# Editing an antibody Fv against a glutaredoxin family protein

The starting design is an antibody Fv, with VH and VL chains, modelled against a glutaredoxin family protein from Planctomycetota. Every structure and binding effect here is computed, not measured.

Target: MKIRIYSRQGCHLCEHAIDLVQSFRDDSEVVDVDSDPELIAQYGHRVPVIEIDGQSVLEGRIDESNVRRVLAEH

Starting design: VH: EVKLEESGGGLVQPGGSMKLSCVASGFTSDNYFMNWVRQSPEKGLEWVAEIIIGGIPPVTYYAESVKGRFTISSDKSKRSVYLQMNNLRAEDTGIYFCSLNINYDSYWGQGTLVTVSS VL: QAVVTQESALTTSPGETVTLTCRSSTGAVADGHFPNWVQEKPDHLFTGLIGGANIRNPGVPARFSGSLIGDKAALTITGAQTDDEAIYFCALYYNGVWVFGGGTKLTVL

Backbone model:
């Protein structure tokens, strides 16, 4: 199971999502969308976006119950 | 409280130029999106341009109808966004709003009227 | 270029539930289109309501909710009020391009 978190610096929702996901899986990858114009076009408005195995599973306002659910489903 | 104020609109002849300004206040994020959107009776709401603040340089996007004529720019230290409009046409007439996106929230100004007429 | 389509007008009554829809010419509306709903009241007073399909802007009453229903984005007003009479626009994002719908005039009688 490969977990990615698309994020921007200074995004409070992103900081919360990163902390929450990493409390369950410390092997998650954080991707800074400002590093690539194609990433900012695709994800910039949507951050945070959590992908599991290449599929978007959660985005925006993310809470613990939703993270527990998506991790259990995979 | 987030507030936006547009300025710089007025009457201009076809082929002329005009620069609009938008000042945004009441937020602390260093990463945000600013947009110009115009409203006319003929076309309703029409997106004009976006500037994405956070990376260097800022990323910009334009509607096809304004590419090559309009330039969006920013002064992050003043929390300001500008729209330089060149070679204006009658169809550019409308009320121009700036809008600010921070995370999932959107905020709008009161608009500034641009009239392109001889 | 994508076209975003909304009902031109809807009529409801106080206390009723009404749903406004937002359709994309490119296919099903998804989270990646980042649907936004904006309310216009006289004179040209725009208020952001919903971002990213379902997230209410600060201060927006709970009777407003956003969702994806079938192939469309939707704005639902549960328990409409006379103050909700307005024009409602949706906008969809196509990787750097915003496209606005024509707006829905909601009448509350």
């Amino acid at each position: 199971m490969k977990i990615r978190i698309y994020s921007r610096q200074g995004c409070h929702l992103c900081e919360h999502a990163i902390d929450l996901v990493q409390s369950f899986r410390d092997d998650s990858e954080v991707v800074d969308v400002d590093s690539d114009p194609e990433l900012i076009a695709q994800y910039g408005h949507r951050v945070p976006v959590i992908e599991i195995d290449g599929q978007s599973v959660l985005e925006g306002r993310i809470d613990e119950s939703n993270v527990r659910r998506v991790l259990a489903e995979h | 409280e987030v507030k936006l104020e547009e300025s710089g609109g007025g009457l201009v002849q076809p082929g002329g130029s005009m620069k609009l300004s938008c000042v945004a206040s009441g937020f602390t994020s260093d990463n945000y999106f600013m947009n110009w959107v115009r409203q006319s009776p003929e076309k309703g709401l029409e997106w004009v341009a976006e500037i994405i603040i956070g990376g260097i340089p800022p990323v910009t996007y334009y509607a096809e109808s304004v590419k090559g004529r309009f330039t969006i720019s920013s002064d992050k230290s003043k929390r300001s966004v500008y729209l330089q409009m060149n070679n204006l046409r009658a169809e550019d007439t409308g009320i121009y709003f700036c809008s600010l996106n921070i995370n999932y929230d959107s905020y709008w100004g009161q608009g500034t009227l641009v009239t392109v007429s001889s | 270029q994508a076209v975003v389509t909304q009902e031109s007008a809807l009529t409801t009554s106080p206390g009723e539930t009404v749903t406004l829809t937002c359709r994309s010419s490119t296919g099903a509306v998804a989270d990646g289109h980042f649907p936004n709903w904006v309310q216009e009241k006289p004179d040209h007073l725009f208020t952001g309501l919903i971002g990213g399909a379902n997230i209410r802007n600060p201060g927006v009453p709970a009777r407003f909710s956003g969702s994806l229903i079938g192939d469309k984005a939707a704005l639902t007003i549960t328990g409409a009020q006379t103050d909700d009479e307005a024009i409602y626009f949706c906008a969809l994002y196509y990787n750097g391009v915003w496209v606005f719908g024509g707006g829905t005039k909601l009448t509350v009688l």

Numbering is sequential along each chain. Binder residues carry VH or VL, and unprefixed residues are the target's.

Both chains converge on His45, in a target helix. VH Glu50 hydrogen-bonds to it, while VH Phe33, VH Asn101, VL Phe34, VL Tyr93 and VL Trp98 surround it. CDR-H1 and CDR-H2 reach the loop bearing Arg8, and CDR-L1 lies beside Arg46 and Glu59.

## Trial 1: VL Phe34→His

Q: VL Phe34, in CDR-L1, rests against His45 and Arg46. Is histidine predicted to disrupt association?

A: Yes, severely, and no reliable pose emerges. The smaller, more polar ring probably covers these side chains poorly.

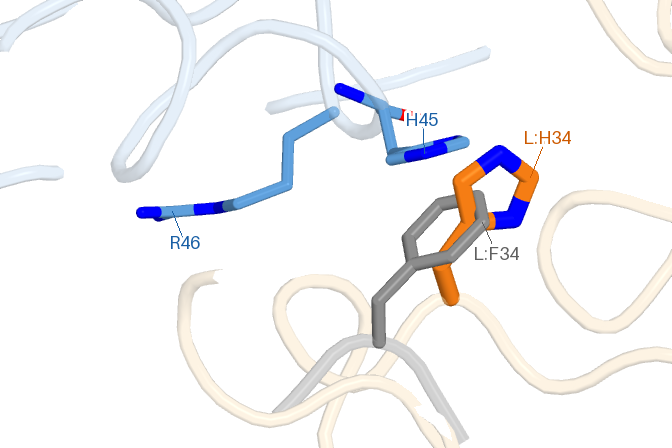
VL Phe34→His beside His45 and Arg46, with the old side chain gray, the new one orange and target residues blue. These views use one predicted model apiece and draw its polar contacts as dashes; the text follows the consensus of the predictions, so the two can differ.

## Trial 2: VL Tyr93→Gln + VL Asn95→Asp

Q: In CDR-L3, VL Tyr93 contacts His45, and VL Asn95 grazes Ala41 and Gln42. Does glutamine plus aspartate enhance predicted binding?

A: No, it is greatly diminished, and the placement becomes uncertain. Either the lost ring or the added charge could be responsible.

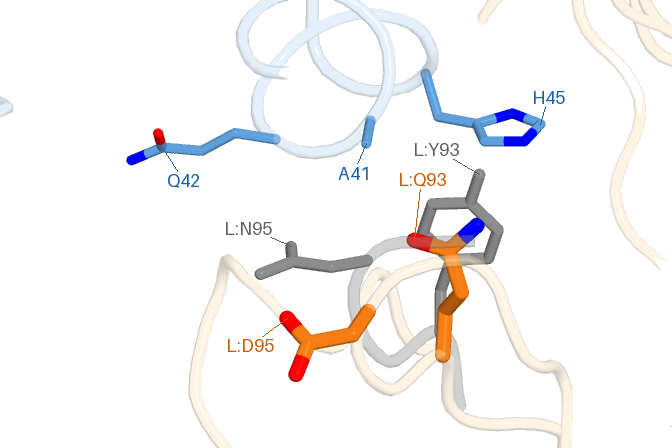
VL Tyr93→Gln + VL Asn95→Asp, overlaid near Ala41, Gln42 and His45.

## Trial 3: VH Ile52→Ser

Q: VH Ile52, in CDR-H2, leans on Ile40. Is serine bad news for predicted binding?

A: No, good news: it rises, and this becomes the best design so far. The serine hydrogen-bonds to Arg8, which VH Phe33 now also contacts. VH Asn31 trades its hydrogen bond with the Gln9 backbone for one with Asp34, and settles against Gln9. A small, neutral hydroxyl group seems to accommodate Arg8 well.

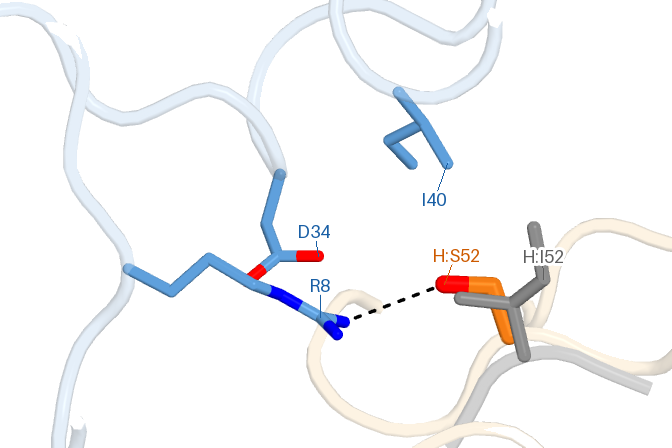
VH Ile52→Ser with Arg8, Asp34 and Ile40.

## Trial 4: VH Phe33→Arg

Q: VH Phe33, in CDR-H1, lies against Arg8, Ile40, Gly44 and His45. Would arginine make a stronger or weaker predicted binder?

A: Much weaker, with no dependable pose. A flexible, charged chain probably cannot replace this snug nonpolar ring, especially beside positive Arg8.

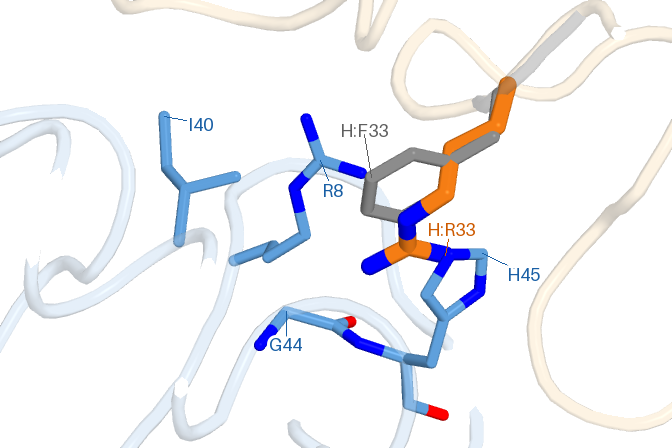
VH Phe33→Arg, overlaid among Arg8, Ile40, Gly44 and His45.

## Trial 5: VL Gly96→Leu

Q: VL Gly96, in CDR-L3, only brushes Ala41. Does leucine disrupt the modelled association?

A: Yes, it is disrupted, although leucine makes fuller contact with Ala41. The loop may need glycine's backbone freedom.

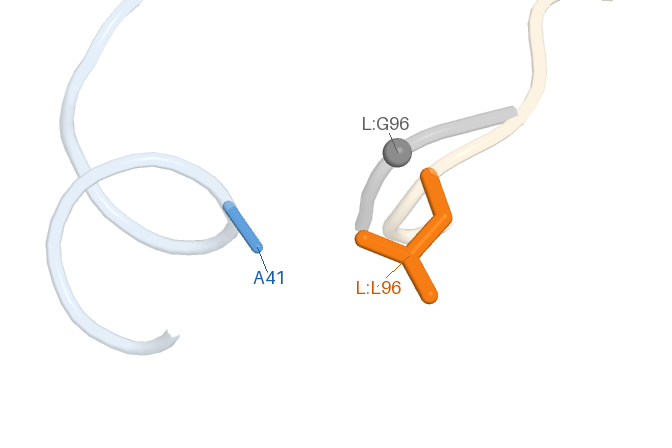
VL Gly96→Leu next to Ala41.

## Trial 6: VH Gly54→Asn

Q: VH Gly54, in CDR-H2, lightly touches Arg8 and Asp34. Is predicted binding enhanced by asparagine?

A: No, diminished. The Fv adopts a different pose, where the asparagine hydrogen-bonds to the Val57 backbone. The original arrangement may tolerate a side chain here poorly.

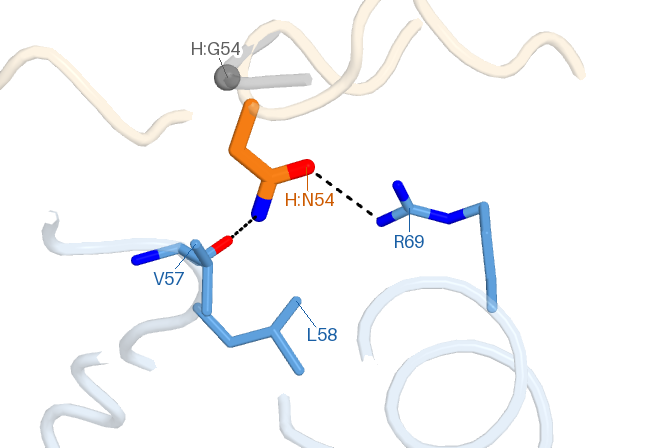
VH Gly54→Asn, overlaid near Val57, Leu58 and Arg69.

## Trial 7: VH Ser52→Asp

Q: VH Ser52 hydrogen-bonds to Arg8. Is aspartate bad news for predicted binding?

A: Yes, it suffers. The pose changes, and the aspartate forms a salt bridge with Arg69 instead. A carboxylate may be harder to bury in the original site than a hydroxyl, particularly with Asp34 nearby.

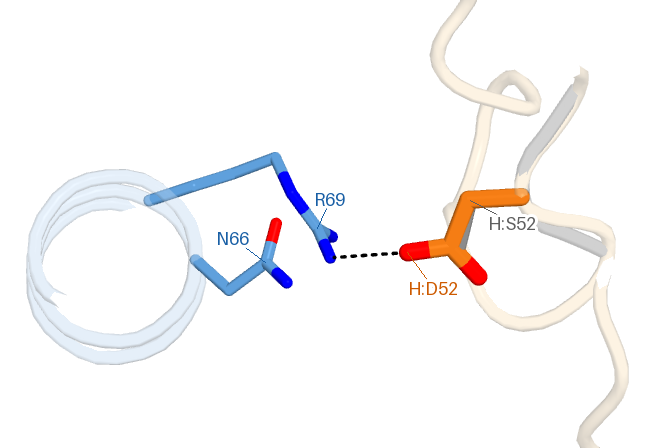
VH Ser52→Asp, overlaid near Asn66 and Arg69.

## Trial 8: VH Tyr104→Asp

Q: VH Tyr104, in CDR-H3, nestles against Leu13, Arg46 and Gly60, hydrogen-bonding to the backbones of the last two. Would aspartate make a stronger or weaker predicted binder?

A: Far weaker, and the Fv cannot be placed reliably. Aspartate likely lacks both the ring's surface and the reach for those hydrogen bonds.

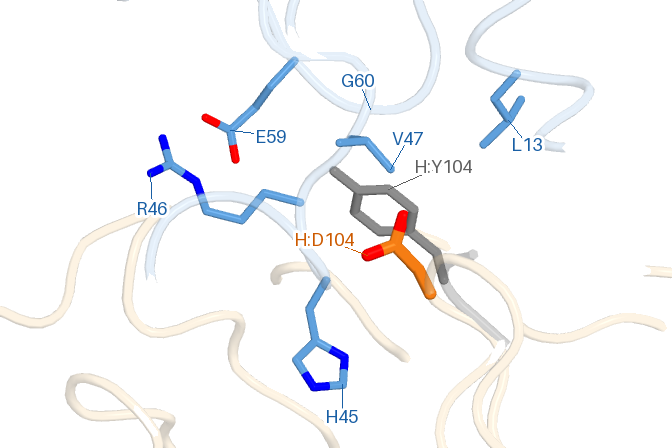
VH Tyr104→Asp, overlaid among Leu13, Arg46 and Gly60.

## Trial 9: VH Tyr32→His + VH Gly54→Ser

Q: VH Tyr32, in CDR-H1, grazes Arg8, and VH Gly54 grazes Arg8 and Asp34. Are histidine and serine together predicted to disrupt association?

A: Yes, it is disrupted. The histidine still only skims Arg8, and the serine hydrogen-bonds to Asp34. However, VH Asn31 loses its packing against Gln9, and VH Ile53 loses its backbone hydrogen bond to Arg8. These losses may outweigh the gain, though neither edit can be singled out.

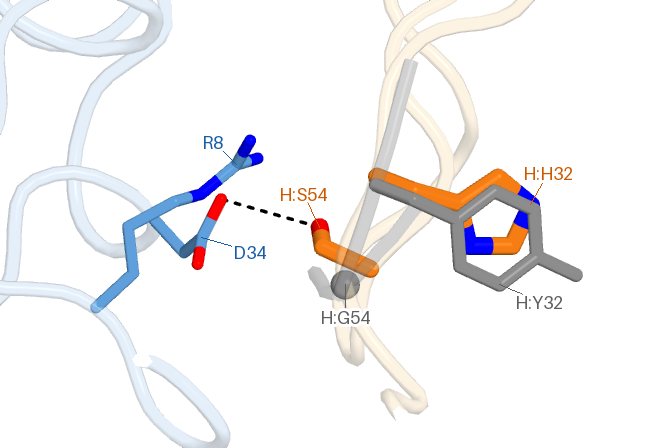
VH Tyr32→His + VH Gly54→Ser with Arg8 and Asp34.

## Trial 10: VH Asn31→Lys + VL Phe34→Leu

Q: VH Asn31 contacts Gln9 and hydrogen-bonds to Asp34, while VL Phe34 covers His45 and Arg46. Does lysine plus leucine enhance predicted binding?

A: No, it drops sharply, leaving no trustworthy pose. Removing the phenyl ring echoes trial 1, but lysine near Arg8 could also contribute.

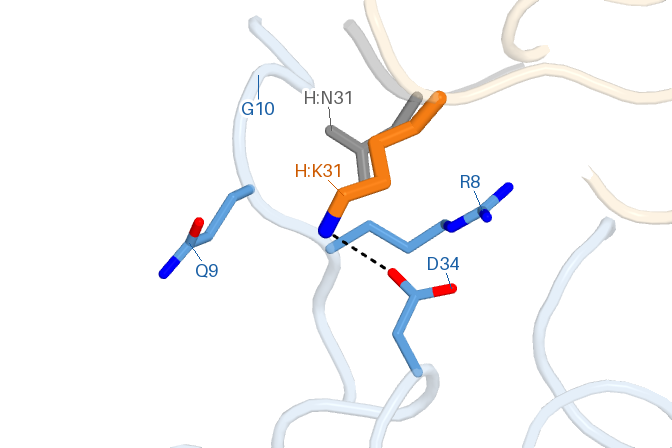
VH Asn31→Lys with Arg8, Gln9 and Asp34.

## Trial 11: VH Phe33→Tyr

Q: VH Phe33 sits among Arg8, Ile40, Gly44 and His45. Is tyrosine bad news for predicted binding?

A: Yes, it suffers badly, and the pose is unresolved. Together with trial 4, this suggests a tight site that admits neither extra length nor polarity.

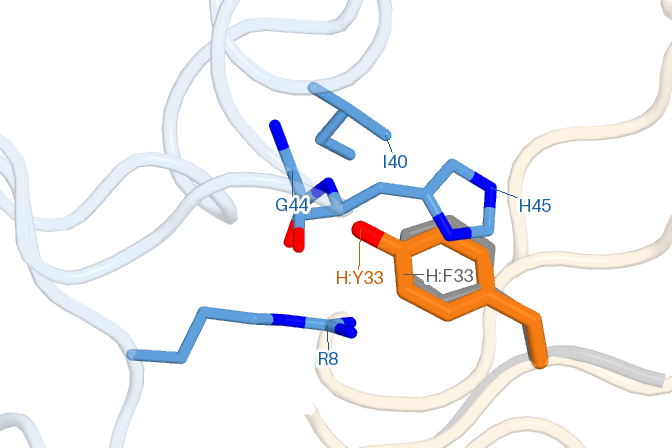
VH Phe33→Tyr, overlaid among Arg8, Ile40, Gly44 and His45.

## Trial 12: VH Asn31→Tyr + VL Asp31→Gly

Q: VH Asn31 meets Gln9 and Asp34, while VL Asp31 presses against the similarly charged Glu59. Would tyrosine plus glycine make a stronger or weaker predicted binder?

A: Stronger, and both edits join the best design so far. The tyrosine spreads across Arg8, Gln9 and Asp34 and hydrogen-bonds to Gln9. The glycine only brushes Arg46 and Glu59. Broader packing and relieved repulsion could each help, but this trial cannot separate them.

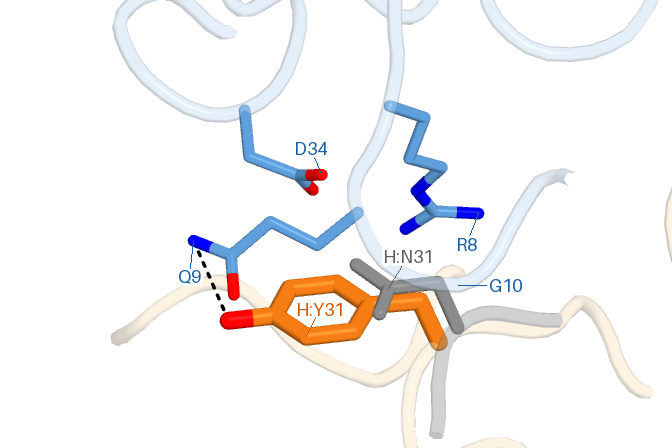
VH Asn31→Tyr with Arg8, Gln9 and Asp34.

## Trial 13: VL Asn95→Arg

Q: VL Asn95 skims Ala41 and Gln42. Does arginine disrupt the modelled association?

A: No, it is essentially unaffected, and the edit is not kept. Arginine forms a salt bridge with Glu38 and lies against Gln42. At the interface's edge, competition from water may cancel the benefit.

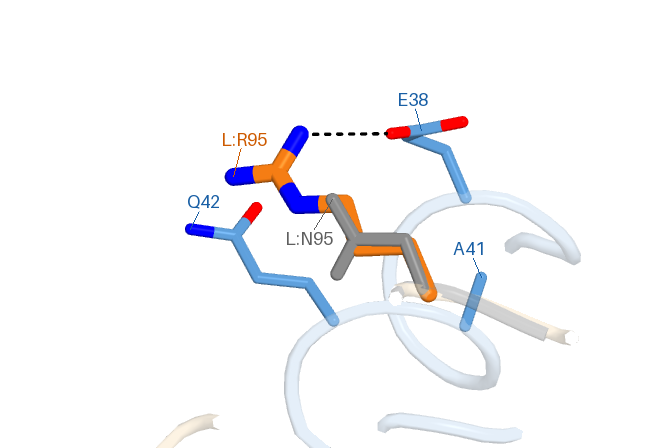
VL Asn95→Arg with Glu38, Ala41 and Gln42.

## Trial 14: VH Gly54→Arg

Q: VH Gly54 now grazes only Arg8. Is predicted binding enhanced by arginine?

A: No, greatly diminished. Arginine contacts Asp34 and Ile40 and hydrogen-bonds to the Asp34 backbone, but VH Tyr31 loses its packing against Arg8. As with asparagine and serine, a side chain here seems to unsettle the fit around Arg8.

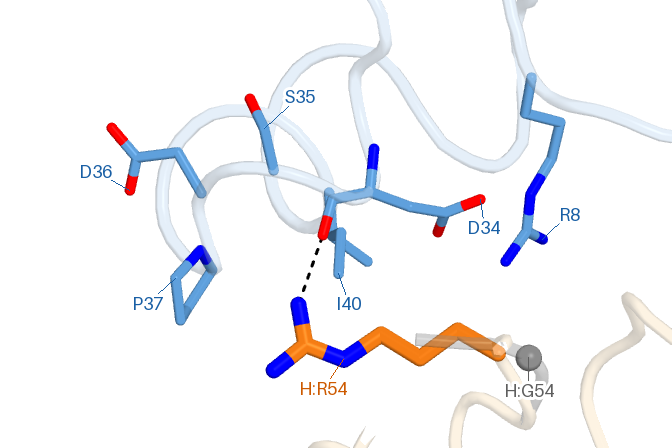
VH Gly54→Arg with Arg8, Asp34 and Ile40.

## Trial 15: VL Gly32→Glu

Q: VL Gly32, in CDR-L1, makes faint contact with Arg46. Is glutamate bad news for predicted binding?

A: No, good news: it rises, giving a new best design so far. The glutamate only brushes Arg46 and Glu59, so the contacts do not explain the gain. Longer-range attraction to Arg46 is one possibility.

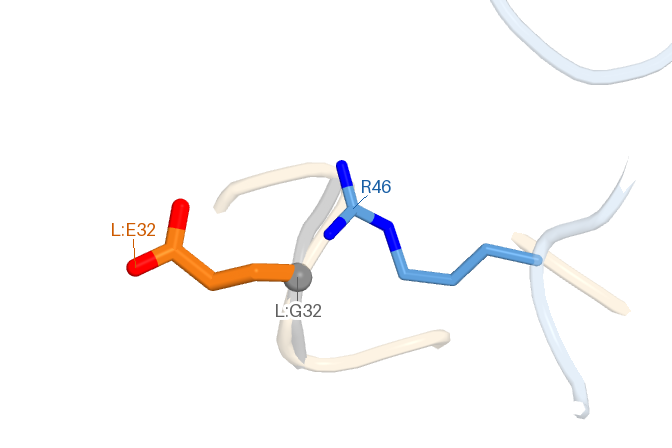
VL Gly32→Glu near Arg46.

## Trial 16: VL Gly31→Asp

Q: VL Gly31 skims Arg46 and Glu59. Would restoring aspartate make a stronger or weaker predicted binder?

A: Weaker. Aspartate again sits against Glu59, where like charges probably repel. This isolates one edit from trial 12 and supports the glycine, at least with VL Glu32 present.

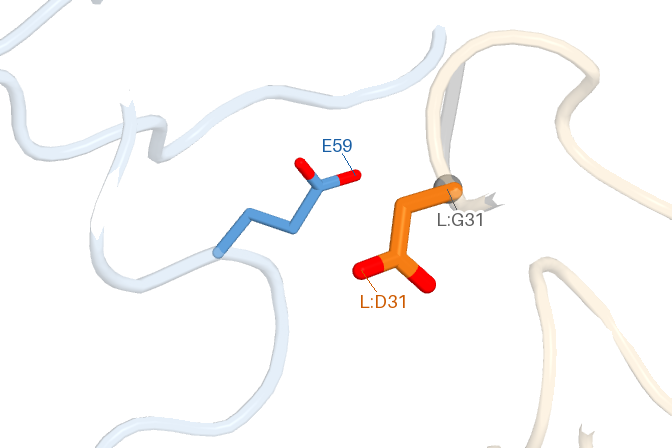
VL Gly31→Asp beside Glu59.

## Trial 17: VH Asn103→Gly + VL Glu32→Gly

Q: VH Asn103, in CDR-H3, lightly touches Gly10, Cys11 and His12, while VL Glu32 grazes Arg46 and Glu59. Are two glycines predicted to disrupt association?

A: Yes, severely. VH Gly103 just brushes His45, and VL Gly32 just brushes Arg46. Such light contacts explain little. The VL edit undoes trial 15, and the VH edit may additionally loosen the loop carrying VH Tyr104.

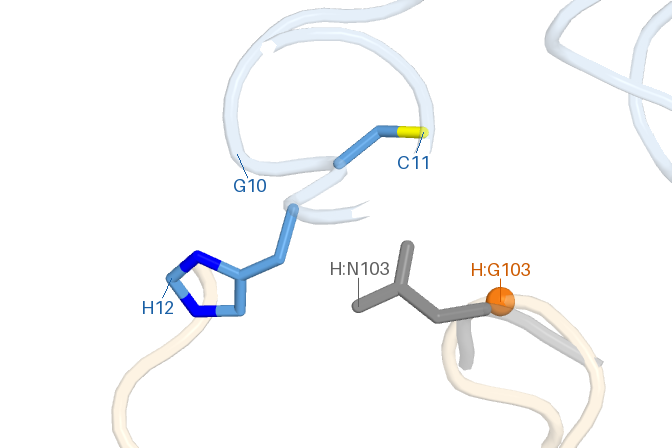
VH Asn103→Gly with Gly10, Cys11 and His12.

## The final design

The overall best comes from trial 15 and carries VH Asn31→Tyr + VH Ile52→Ser + VL Asp31→Gly + VL Gly32→Glu. It is predicted to bind far better than the start, with a confidently modelled interface.

Final design: VH: EVKLEESGGGLVQPGGSMKLSCVASGFTSDYYFMNWVRQSPEKGLEWVAEISIGGIPPVTYYAESVKGRFTISSDKSKRSVYLQMNNLRAEDTGIYFCSLNINYDSYWGQGTLVTVSS VL: QAVVTQESALTTSPGETVTLTCRSSTGAVAGEHFPNWVQEKPDHLFTGLIGGANIRNPGVPARFSGSLIGDKAALTITGAQTDDEAIYFCALYYNGVWVFGGGTKLTVL

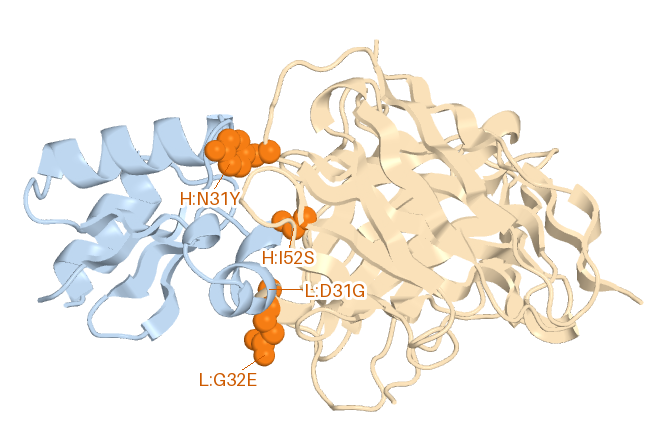
The final complex, with the target pale blue, the binder pale orange and side chains that differ from the start as orange spheres.

## What this target wants from a binder

The predictions favor an aromatic enclosure around His45, with phenylalanine specifically at VH 33 and VL 34. VL Tyr93, VL Trp98, VH Asn101 and the hydrogen bond from VH Glu50 complete it, though none was tested alone. VH Tyr104 supplies both a ring and hydrogen bonds to the Arg46 and Gly60 backbones.

Around Arg8, they favor a small, neutral serine at VH 52 and glycine at VH 54. Tyrosine at VH 31 fits well, although its contribution was never isolated. In VL, they favor glycine at 31 and 96 and glutamate at 32.

They argue against replacing the central rings, pressing an acid against Glu59, or adding side chains at VH 54 and VL 96. A new hydrogen bond or salt bridge is not enough by itself, especially when it costs existing contacts or shifts the pose.